Side-chain changes in an antibody Fv designed against a Bacteroides DUF7716 protein

An aspartate in a loop near the C terminus, followed by another aspartate and a phenylalanine, marks this acidic site on a DUF7716 domain-containing protein from Bacteroides. All structures and binding effects here are computed predictions, not experimental findings.

Target sequence: MKEFGTIGDLINAYKAIPCDAYIYCSKSVIETENLENGKYLVIESEEEDGYVETEDGEVPKQAYDLGMSSLVDVETFKDILSFQYKLNPKTLYKDCIKAIEYYLSNDDFLDE

Starting Fv: VH: QVQLQESGPGLVKPSETLSLTCTVSGFVISLGGRHWVRQAPGKGLEWLGVINKEGDAYYNTPFTSRLTISVDTSKNQFSLKLSSVTAADTAVYYCARSGDQGLAHWGQGTLVTVSS VL: EIVLTQSPDFQSVTPKEKVTITCRASQSVGRNLHWYQQKPDQSPKLLIKHASRLHSGIPSRFSGSGSGTDFTLTINSLEAEDAATYYCQQNKSRPWTFGQGTKLEIK

This is the structural model for those sequences.
Amino acid sequence: MKEFGTIGDLINAYKAIPCDAYIYCSKSVIETENLENGKYLVIESEEEDGYVETEDGEVPKQAYDLGMSSLVDVETFKDILSFQYKLNPKTLYKDCIKAIEYYLSNDDFLDE
Amino acid sequence: QVQLQESGPGLVKPSETLSLTCTVSGFVISLGGRHWVRQAPGKGLEWLGVINKEGDAYYNTPFTSRLTISVDTSKNQFSLKLSSVTAADTAVYYCARSGDQGLAHWGQGTLVTVSS
Amino acid sequence: EIVLTQSPDFQSVTPKEKVTITCRASQSVGRNLHWYQQKPDQSPKLLIKHASRLHSGIPSRFSGSGSGTDFTLTINSLEAEDAATYYCQQNKSRPWTFGQGTKLEIK
């Protein structure tokens, strides 16, 4: 599993992250609805160690022990960013944030 | 545990408006969609639409002129209105919430019969 | 709209047998394909998410596989309680769609 101190670190690494993995985040990201307000954890599917049910969903024990909540699978995360860059090659960091937030709220890709 | 419960009239007359409310209890994350799904007797599942916490809704194509989904986050509720109903709208109506993937939380379902 | 076609529509099965249900998408959904179980007079229950990820509390005799357009739900060593209707569902693109369902009955 791999930790990322900011959403920016995660965005910058998006092409390199293994596809068969899931992204977890600090509870503060969910509670404040602000991607910049916490840390991130990527766990590959074969590294996951049992699920613990929490108030906001289930997480593997490794994420639970770090106080993390589920965010999104890596394949979808890569698709969000790739789609955004395809629409606008001049996509900025703030546009990446907007695209991720839109997907999490709407179960669909931002088309701007 | 998240629990969802549909409520509303079980009988609606043709040409009138079907109105249902989903009440969510337990801890609820603010992210993820609020969905309505229906199932006619003996038939498969039919996705009706979704609404986010901001009130932005998306409706399945056959329903765009008749369906309204709304949300009241202060009451942990979201609602469905389907106008100009016919016997073809007789179904069990489910509310559901997205989990981290898929529709992880479903209401019990409520049968709505459209009959004169 | 992405059409999901399940096979078979109906299957009568013997306990302890291996059962395979397929779902074919009219265009690629990647791994954004989920499976649900619905018993008579009950709400659907999420079984498999993201093609192959077992939902919490689901017995390990259930498994899912596939990506793109061809997906499989497998029940190893069927139990009597597995008699139900099974649906695939995609969330790659709105509108979200369900397969037509596969009903399993016990002989």
């Amino acid at each position: 599993m791999k930790e990322f101190g900011t959403i920016g670190d995660l965005i910058n690494a998006y092409k390199a992250i293994p596809c068969d993995a899931y992204i977890y985040c600090s509870k503060s990201v969910i509670e404040t609805e602000n991607l910049e307000n916490g840390k991130y954890l990527v766990i590959e599917s074969e590294e996951e160690d049992g699920y613990v049910e929490t108030e906001d969903g289930e997480v593997p024990k490794q994420a639970y022990d770090l106080g993390m909540s589920s965010l999104v699978d890596v394949e979808t995360f890569k698709d969000i960013l790739s789609f955004q860059y395809k629409l606008n090659p001049k996509t900025l960091y703030k546009d990446c944030i907007k695209a991720i937030e839109y997907y999490l709220s709407n179960d669909d890709f931002l088309d701007e | 545990q998240v629990q969802l419960q549909e409520s509303g009239p079980g009988l609606v007359k043709p040409s009138e408006t079907l109105s249902l409310t989903c009440t969510v209890s337990g801890f609820v994350i603010s992210l993820g969609g609020r969905h309505w799904v229906r199932q006619a007797p003996g038939k498969g599942l039919e996705w009706l639409g979704v609404i986010n916490k901001e009130g932005d809704a998306y409706y399945n194509t056959p329903f765009t002129s008749r369906l309204t989904i709304s949300v009241d986050t202060s009451k942990n509720q979201f609602s469905l209105k389907l106008s100009s109903v016919t016997a073809a709208d007789t179904a069990v109506y489910y509310c559901a919430r997205s989990g981290d993937q898929g529709l992880a939380h479903w209401g019990q379902g409520t049968l709505v019969t459209v009959s004169s | 709209e992405i059409v999901l076609t399940q096979s078979p529509d109906f299957q009568s099965v013997t306990p302890k047998e291996k059962v395979t249900i397929t779902c074919r998408a009219s265009q690629s959904v990647g791994r954004n394909l989920h499976w649900y179980q619905q018993k008579p007079d009950q709400s659907p229950k999420l079984l498999i998410k993201h093609a192959s990820r077992l939902h919490s509390g689901i017995p390990s005799r259930f498994s899912g596989s596939g990506s793109g357009t061809d997906f499989t739900l497998t029940i190893n060593s069927l139990e009597a309680e597995d008699a139900a209707t099974y649906y695939c569902q995609q969330n790659k693109s709105r509108p979200w769609t369900f397969g037509q369902g596969t009903k399993l009955e016990i002989k």

Numbering runs sequentially along each chain and follows no antibody scheme. Each round alters the working design, the best so far. This is initially the starting Fv, which has no reliable placement on the target.

Round 1 changes S to G at heavy-chain position 98 and N to Q at light-chain position 91. Of the working design and this variant, the better predicted binder is the working design. Neither is placed reliably, so contacts offer no explanation.

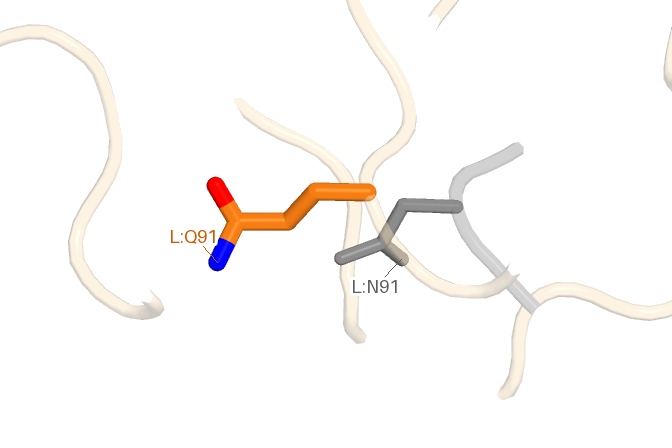
Light-chain N to Q at position 91, with no target residue nearby; close-ups show old side chains gray, new ones orange and target residues blue. Throughout, dashed lines are the polar contacts of just the one model drawn; the text counts only contacts that most of the models share.

If round 2 gives the binder D to Q at heavy-chain position 56 and S to E at light-chain position 56, it is expected to bind worse. An acid leaves CDR-H2, another enters CDR-L2, and the placement stays uncertain.

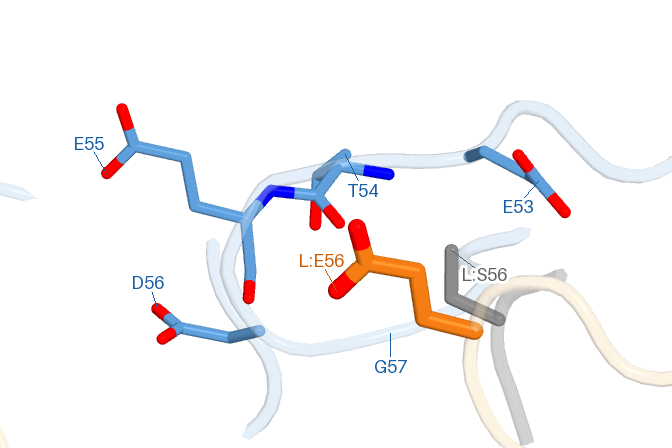
Light-chain S to E at position 56, overlaid near target E53 to G57.

Round 3 enters G to L at heavy-chain position 32, Q to F at heavy-chain 101 and K to Y at light-chain framework position 49. Predicted affinity worsens. The added hydrophobic bulk yields no defined interface.

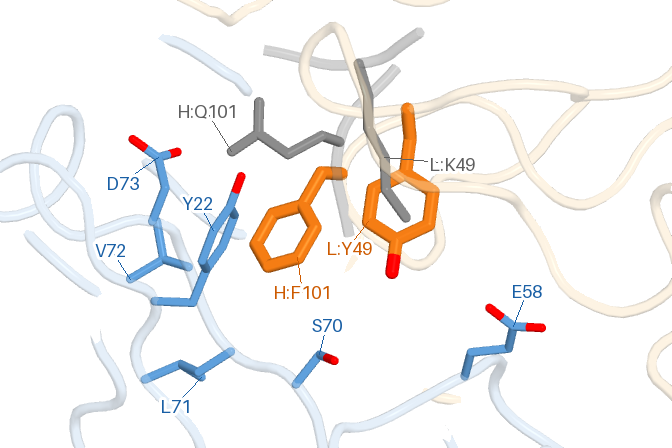
Heavy-chain Q to F at 101 and light-chain K to Y at 49, near target Y22, E58 and V72.

Round 4 changes G to Q at heavy-chain position 33 and S to T at light-chain position 56. Between variant and working design, the prediction favors the working design. These CDR-H1 and CDR-L2 changes leave no dependable contacts to interpret.

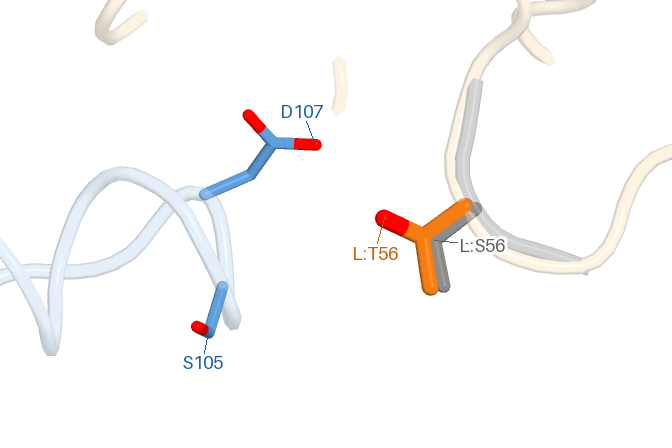
Light-chain S to T at position 56, overlaid near target S105 and D107.

Given I to V at heavy-chain position 29 and S to D at heavy-chain 98 in round 5, the binder is expected to bind worse. Its placement remains unresolved, and the starting Fv stays the working design.

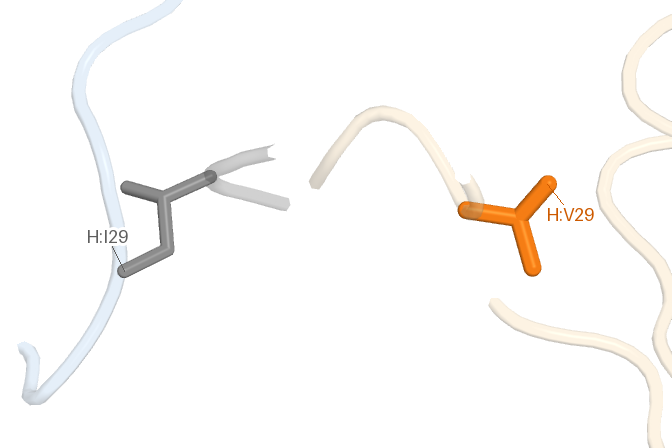
Heavy-chain I to V at position 29, overlaid, with no target residue nearby.

Round 6 introduces N to Y at light-chain position 32 and S to G at light-chain 93. Predicted affinity improves, and both are kept. The Fv now has a defined placement, in which the CDR-L1 tyrosine rests against target T76 and F109 and hydrogen-bonds to target D79. A ring tipped with a hydroxyl plausibly suits this partly nonpolar, partly acidic patch. The glycine makes no lasting contact, though it may affect the shape of CDR-L3.

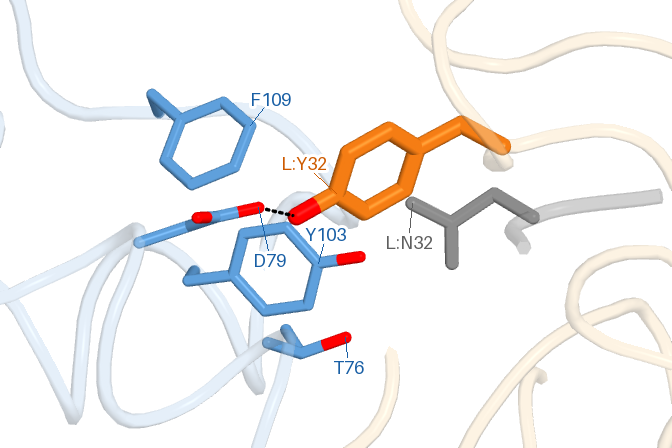
Light-chain N to Y at position 32, with target T76, D79 and F109.

Round 7 changes the heavy chain: I to K at position 29, D to P at 100 and Q to D at 101. Of the two designs, the better predicted binder is the variant, by far, and it becomes the working design. Where isoleucine only grazes target I30 and D56, lysine packs against both, forms a salt bridge with that aspartate and hydrogen-bonds to the target S70 backbone. In CDR-H3, proline turns a glancing contact with target V72 into packing. Heavy-chain D101 trades hydrogen bonds to target D73, T76 and Y103 for one to target Y22, and lies near the like charge of target D73. Light-chain R31 gains a salt bridge to that same acid, possibly offsetting the repulsion.

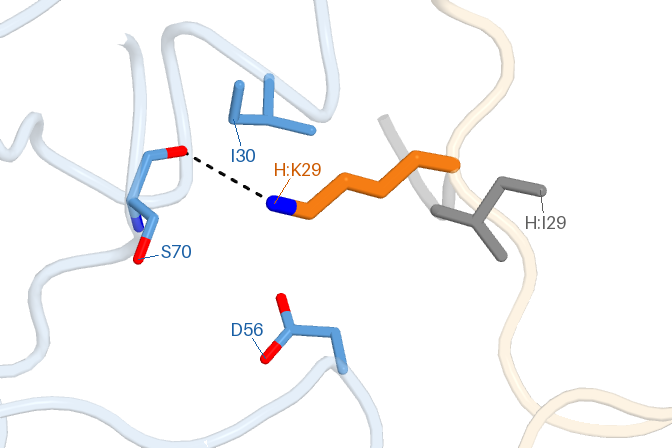
Heavy-chain I to K at position 29, with target I30, D56 and S70.

With K to R at heavy-chain position 29 and Y to W at light-chain position 32, the round 8 binder is expected to bind far worse. Charge and aromatic character are conserved, yet the placement becomes uncertain. The larger side chains may fit poorly, or target D79 may need the tyrosine hydroxyl.

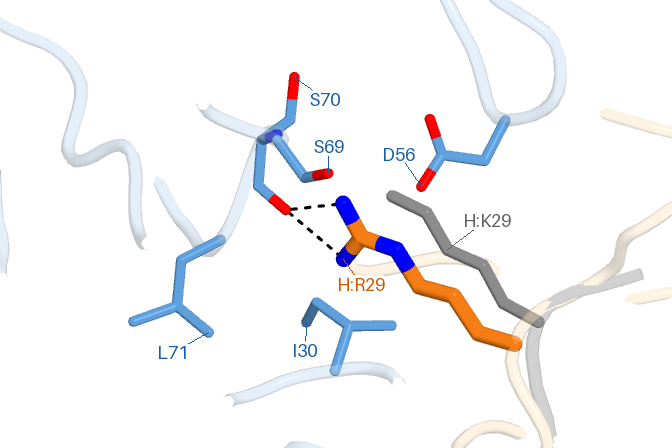
Heavy-chain K to R at position 29, with target I30, D56 and S70.

Round 9 enters L to D at heavy-chain position 31 and N to Y at light-chain position 91. Predicted affinity falls sharply, and no reliable placement remains. Aspartate is presumably a poor substitute for a leucine lying against target L104, while tyrosine may crowd target D107, which the asparagine only brushes.

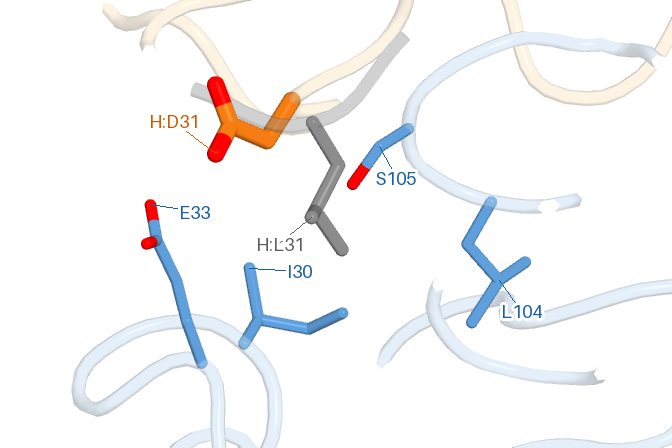
Heavy-chain L to D at position 31, overlaid near target I30, E33 and L104.

Round 10 changes G to Y at heavy-chain position 99 and R to W at light-chain position 31. Between variant and working design, the prediction strongly favors the working design. The tyrosine gains packing on target I30 and L104. Tryptophan still lies against target E75 but loses arginine's salt bridges to target D73 and E75 and its hydrogen bond to target T76. The new packing apparently cannot compensate.

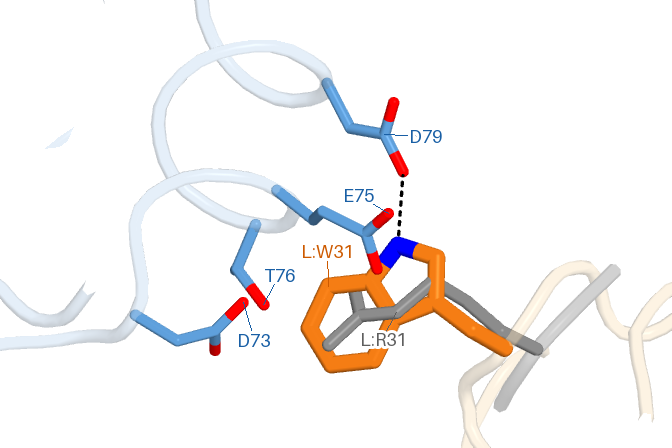
Light-chain R to W at position 31, with target D73, E75 and T76.

If round 11 gives the light chain N to Q at position 91 and K to R at 92, the binder is expected to bind better. Both CDR-L3 changes carry forward. Arginine packs against target F109, which lysine only skims, while glutamine lightly touches target Y103 and D107. Light-chain Y32 regains packing on target T76 and light-chain R94 gains a hydrogen bond to target Y102, suggesting that the loops seat more closely.

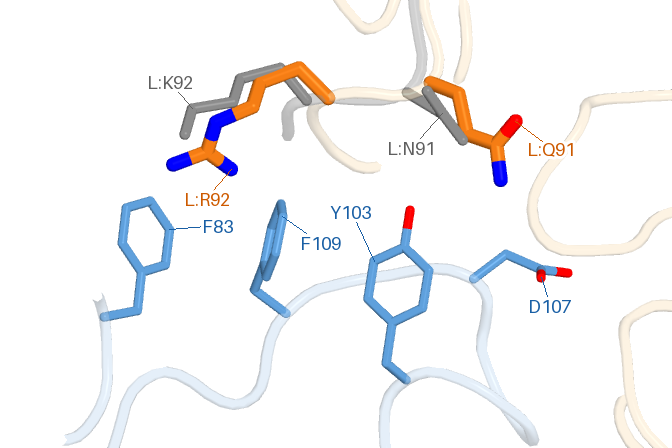
Light-chain N to Q at 91 and K to R at 92, with target F83, Y103, D107 and F109.

Round 12 introduces heavy-chain S to G at position 30 and N to Q at 52, with light-chain R to K at 31 and S to N at 56. Predicted affinity drops steeply, and the placement is lost. The old residues hydrogen-bond to target E33, N106, T76 and E58, respectively. Such bonds depend on reach and geometry, but no single change can be blamed.

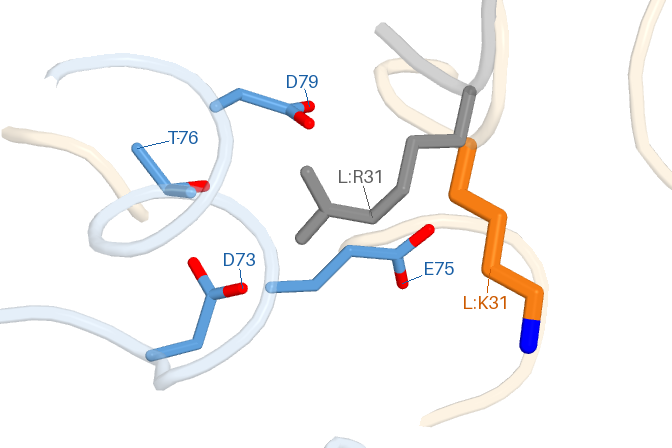
Light-chain R to K at position 31, with target D73, E75 and T76.

Round 13 combines heavy-chain F to L at position 27, K to N at 53 and G to S at 99 with light-chain R to S at 31. Of the two designs, the far better predicted binder is the working design. The variant cannot be placed reliably, perhaps because it lacks the lysine paired with target E33 and the arginine paired with target D73 and E75. The ring lying on target E55 and D56 is also gone.

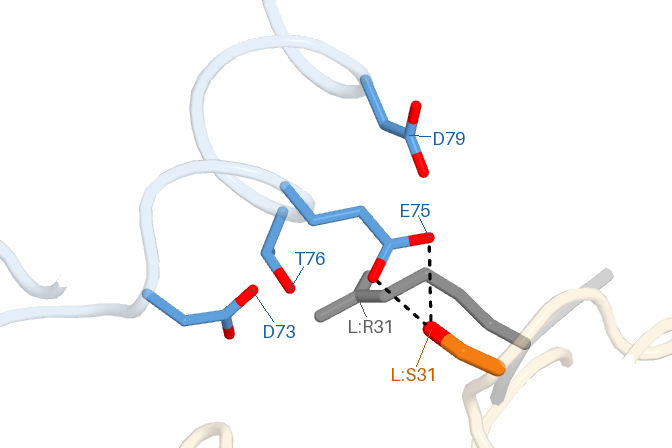
Light-chain R to S at position 31, with target D73, E75 and T76.

Given heavy-chain V to T at position 28, S to G at 98 and A to L at 104, plus light-chain H to K at 55, the round 14 binder is expected to bind better. All are kept. From previously unengaged positions, the lysine forms a salt bridge with target E53, the threonine backbone hydrogen-bonds to target E55, and the leucine grazes target E53 and G57. Glycine gives up serine's hydrogen bond to target D107, but heavy-chain H35 and the heavy-chain G99 backbone take over. Heavy-chain K29 releases target S70, and light-chain R92 leaves target F109. The same glycine and light-chain Q91 fare worse together in round 1, so their value probably depends on context.

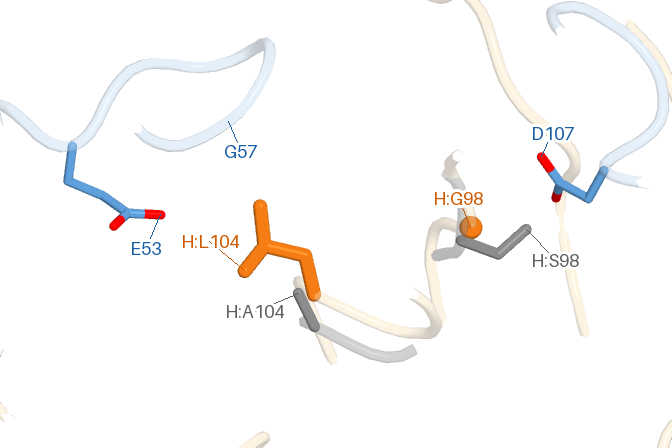
Heavy-chain S to G at 98 and A to L at 104, with target E53, G57 and D107.

Round 15 enters heavy-chain L to I at position 31, N to Q at 52 and L to I at 104, with light-chain H to Y at 50. Predicted affinity worsens greatly, with no dependable placement. The altered shapes may disturb heavy-chain contacts with target L104 and N106, or the spot where histidine meets target D73.

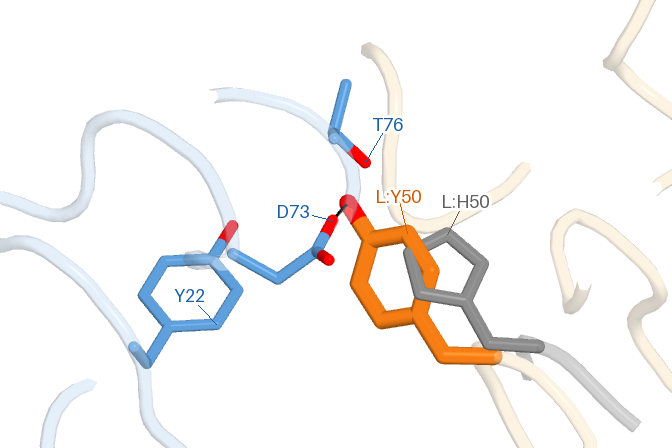
Light-chain H to Y at position 50, with target Y22, D73 and T76.

Round 16 changes heavy-chain K to I at position 29 and P to H at 100, and light-chain G to S at 93. Between variant and working design, the prediction heavily favors the working design. Histidine keeps proline's packing and adds contact with target Y22 and hydrogen bonds to target D73. Isoleucine loses lysine's now faint contacts, and the light-chain R94 backbone releases target D108. These mixed shifts do not explain so large a decline.

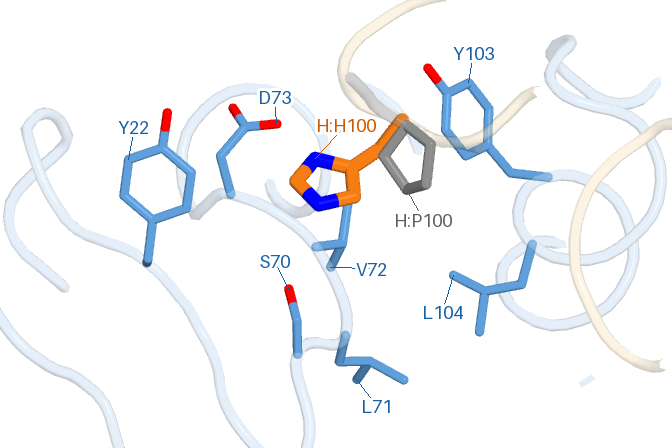
Heavy-chain P to H at position 100, with target Y22, V72, D73 and Y103.

With H to N at heavy-chain position 35 and Y to K at light-chain position 32, the round 17 binder is expected to bind far worse. Asparagine loses the hydrogen bond to target D107. Lysine abandons tyrosine's contacts with target D79 and F109 and bonds to target D73 and T76, while light-chain R31 loses its hold on target D73, E75 and T76. Although light-chain R92 gains a salt bridge to target D79, the added charge seems mainly to displace a neighbor.

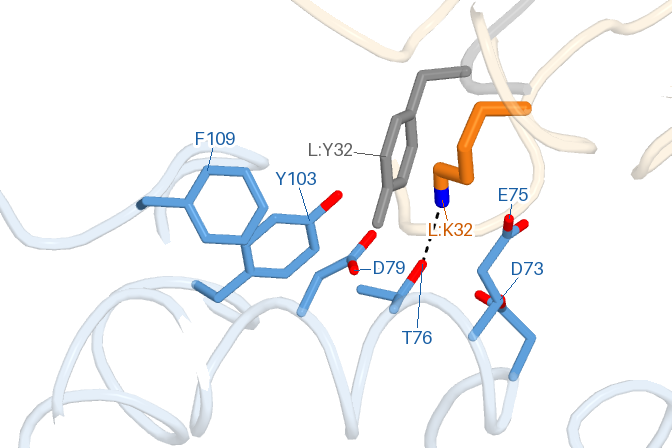
Light-chain Y to K at position 32, with target D73, T76, D79 and F109.

The best design overall comes from round 14 and also carries the changes of rounds 6, 7 and 11. Its interface is modelled with confidence, and it is predicted to bind far better than the starting Fv.

Final Fv: VH: QVQLQESGPGLVKPSETLSLTCTVSGFTKSLGGRHWVRQAPGKGLEWLGVINKEGDAYYNTPFTSRLTISVDTSKNQFSLKLSSVTAADTAVYYCARGGPDGLLHWGQGTLVTVSS VL: EIVLTQSPDFQSVTPKEKVTITCRASQSVGRYLHWYQQKPDQSPKLLIKHASRLKSGIPSRFSGSGSGTDFTLTINSLEAEDAATYYCQQQRGRPWTFGQGTKLEIK

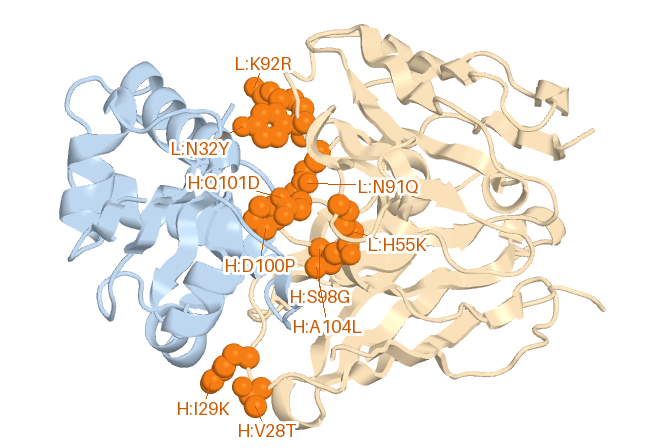
The final complex, with the target pale blue, the binder pale orange and side chains that differ from the start as orange spheres.

The predictions favor positive side chains matched to particular target acids: light-chain R31 to D73 and E75, light-chain K49 to E58, light-chain R53 to E48, light-chain K55 to E53, light-chain R94 to D108, and heavy-chain K53 to E33. Target D107 instead takes hydrogen bonds from heavy-chain H35 and the backbones of heavy-chain G33 and G99, with light-chain W96 packed alongside. The nonpolar patches favor tyrosine at light-chain 32 against target T76 and F109, leucine at heavy-chain 31 against target L104, and proline at heavy-chain 100 against target V72 and Y103.

Because the changes always come in groups, each single-position preference is an inference. With that caveat, the predictions argue against replacing light-chain R31 or Y32, putting an acid at heavy-chain 31, adding charge that competes with an existing salt bridge, or assuming that a similar side chain will preserve a fitted contact.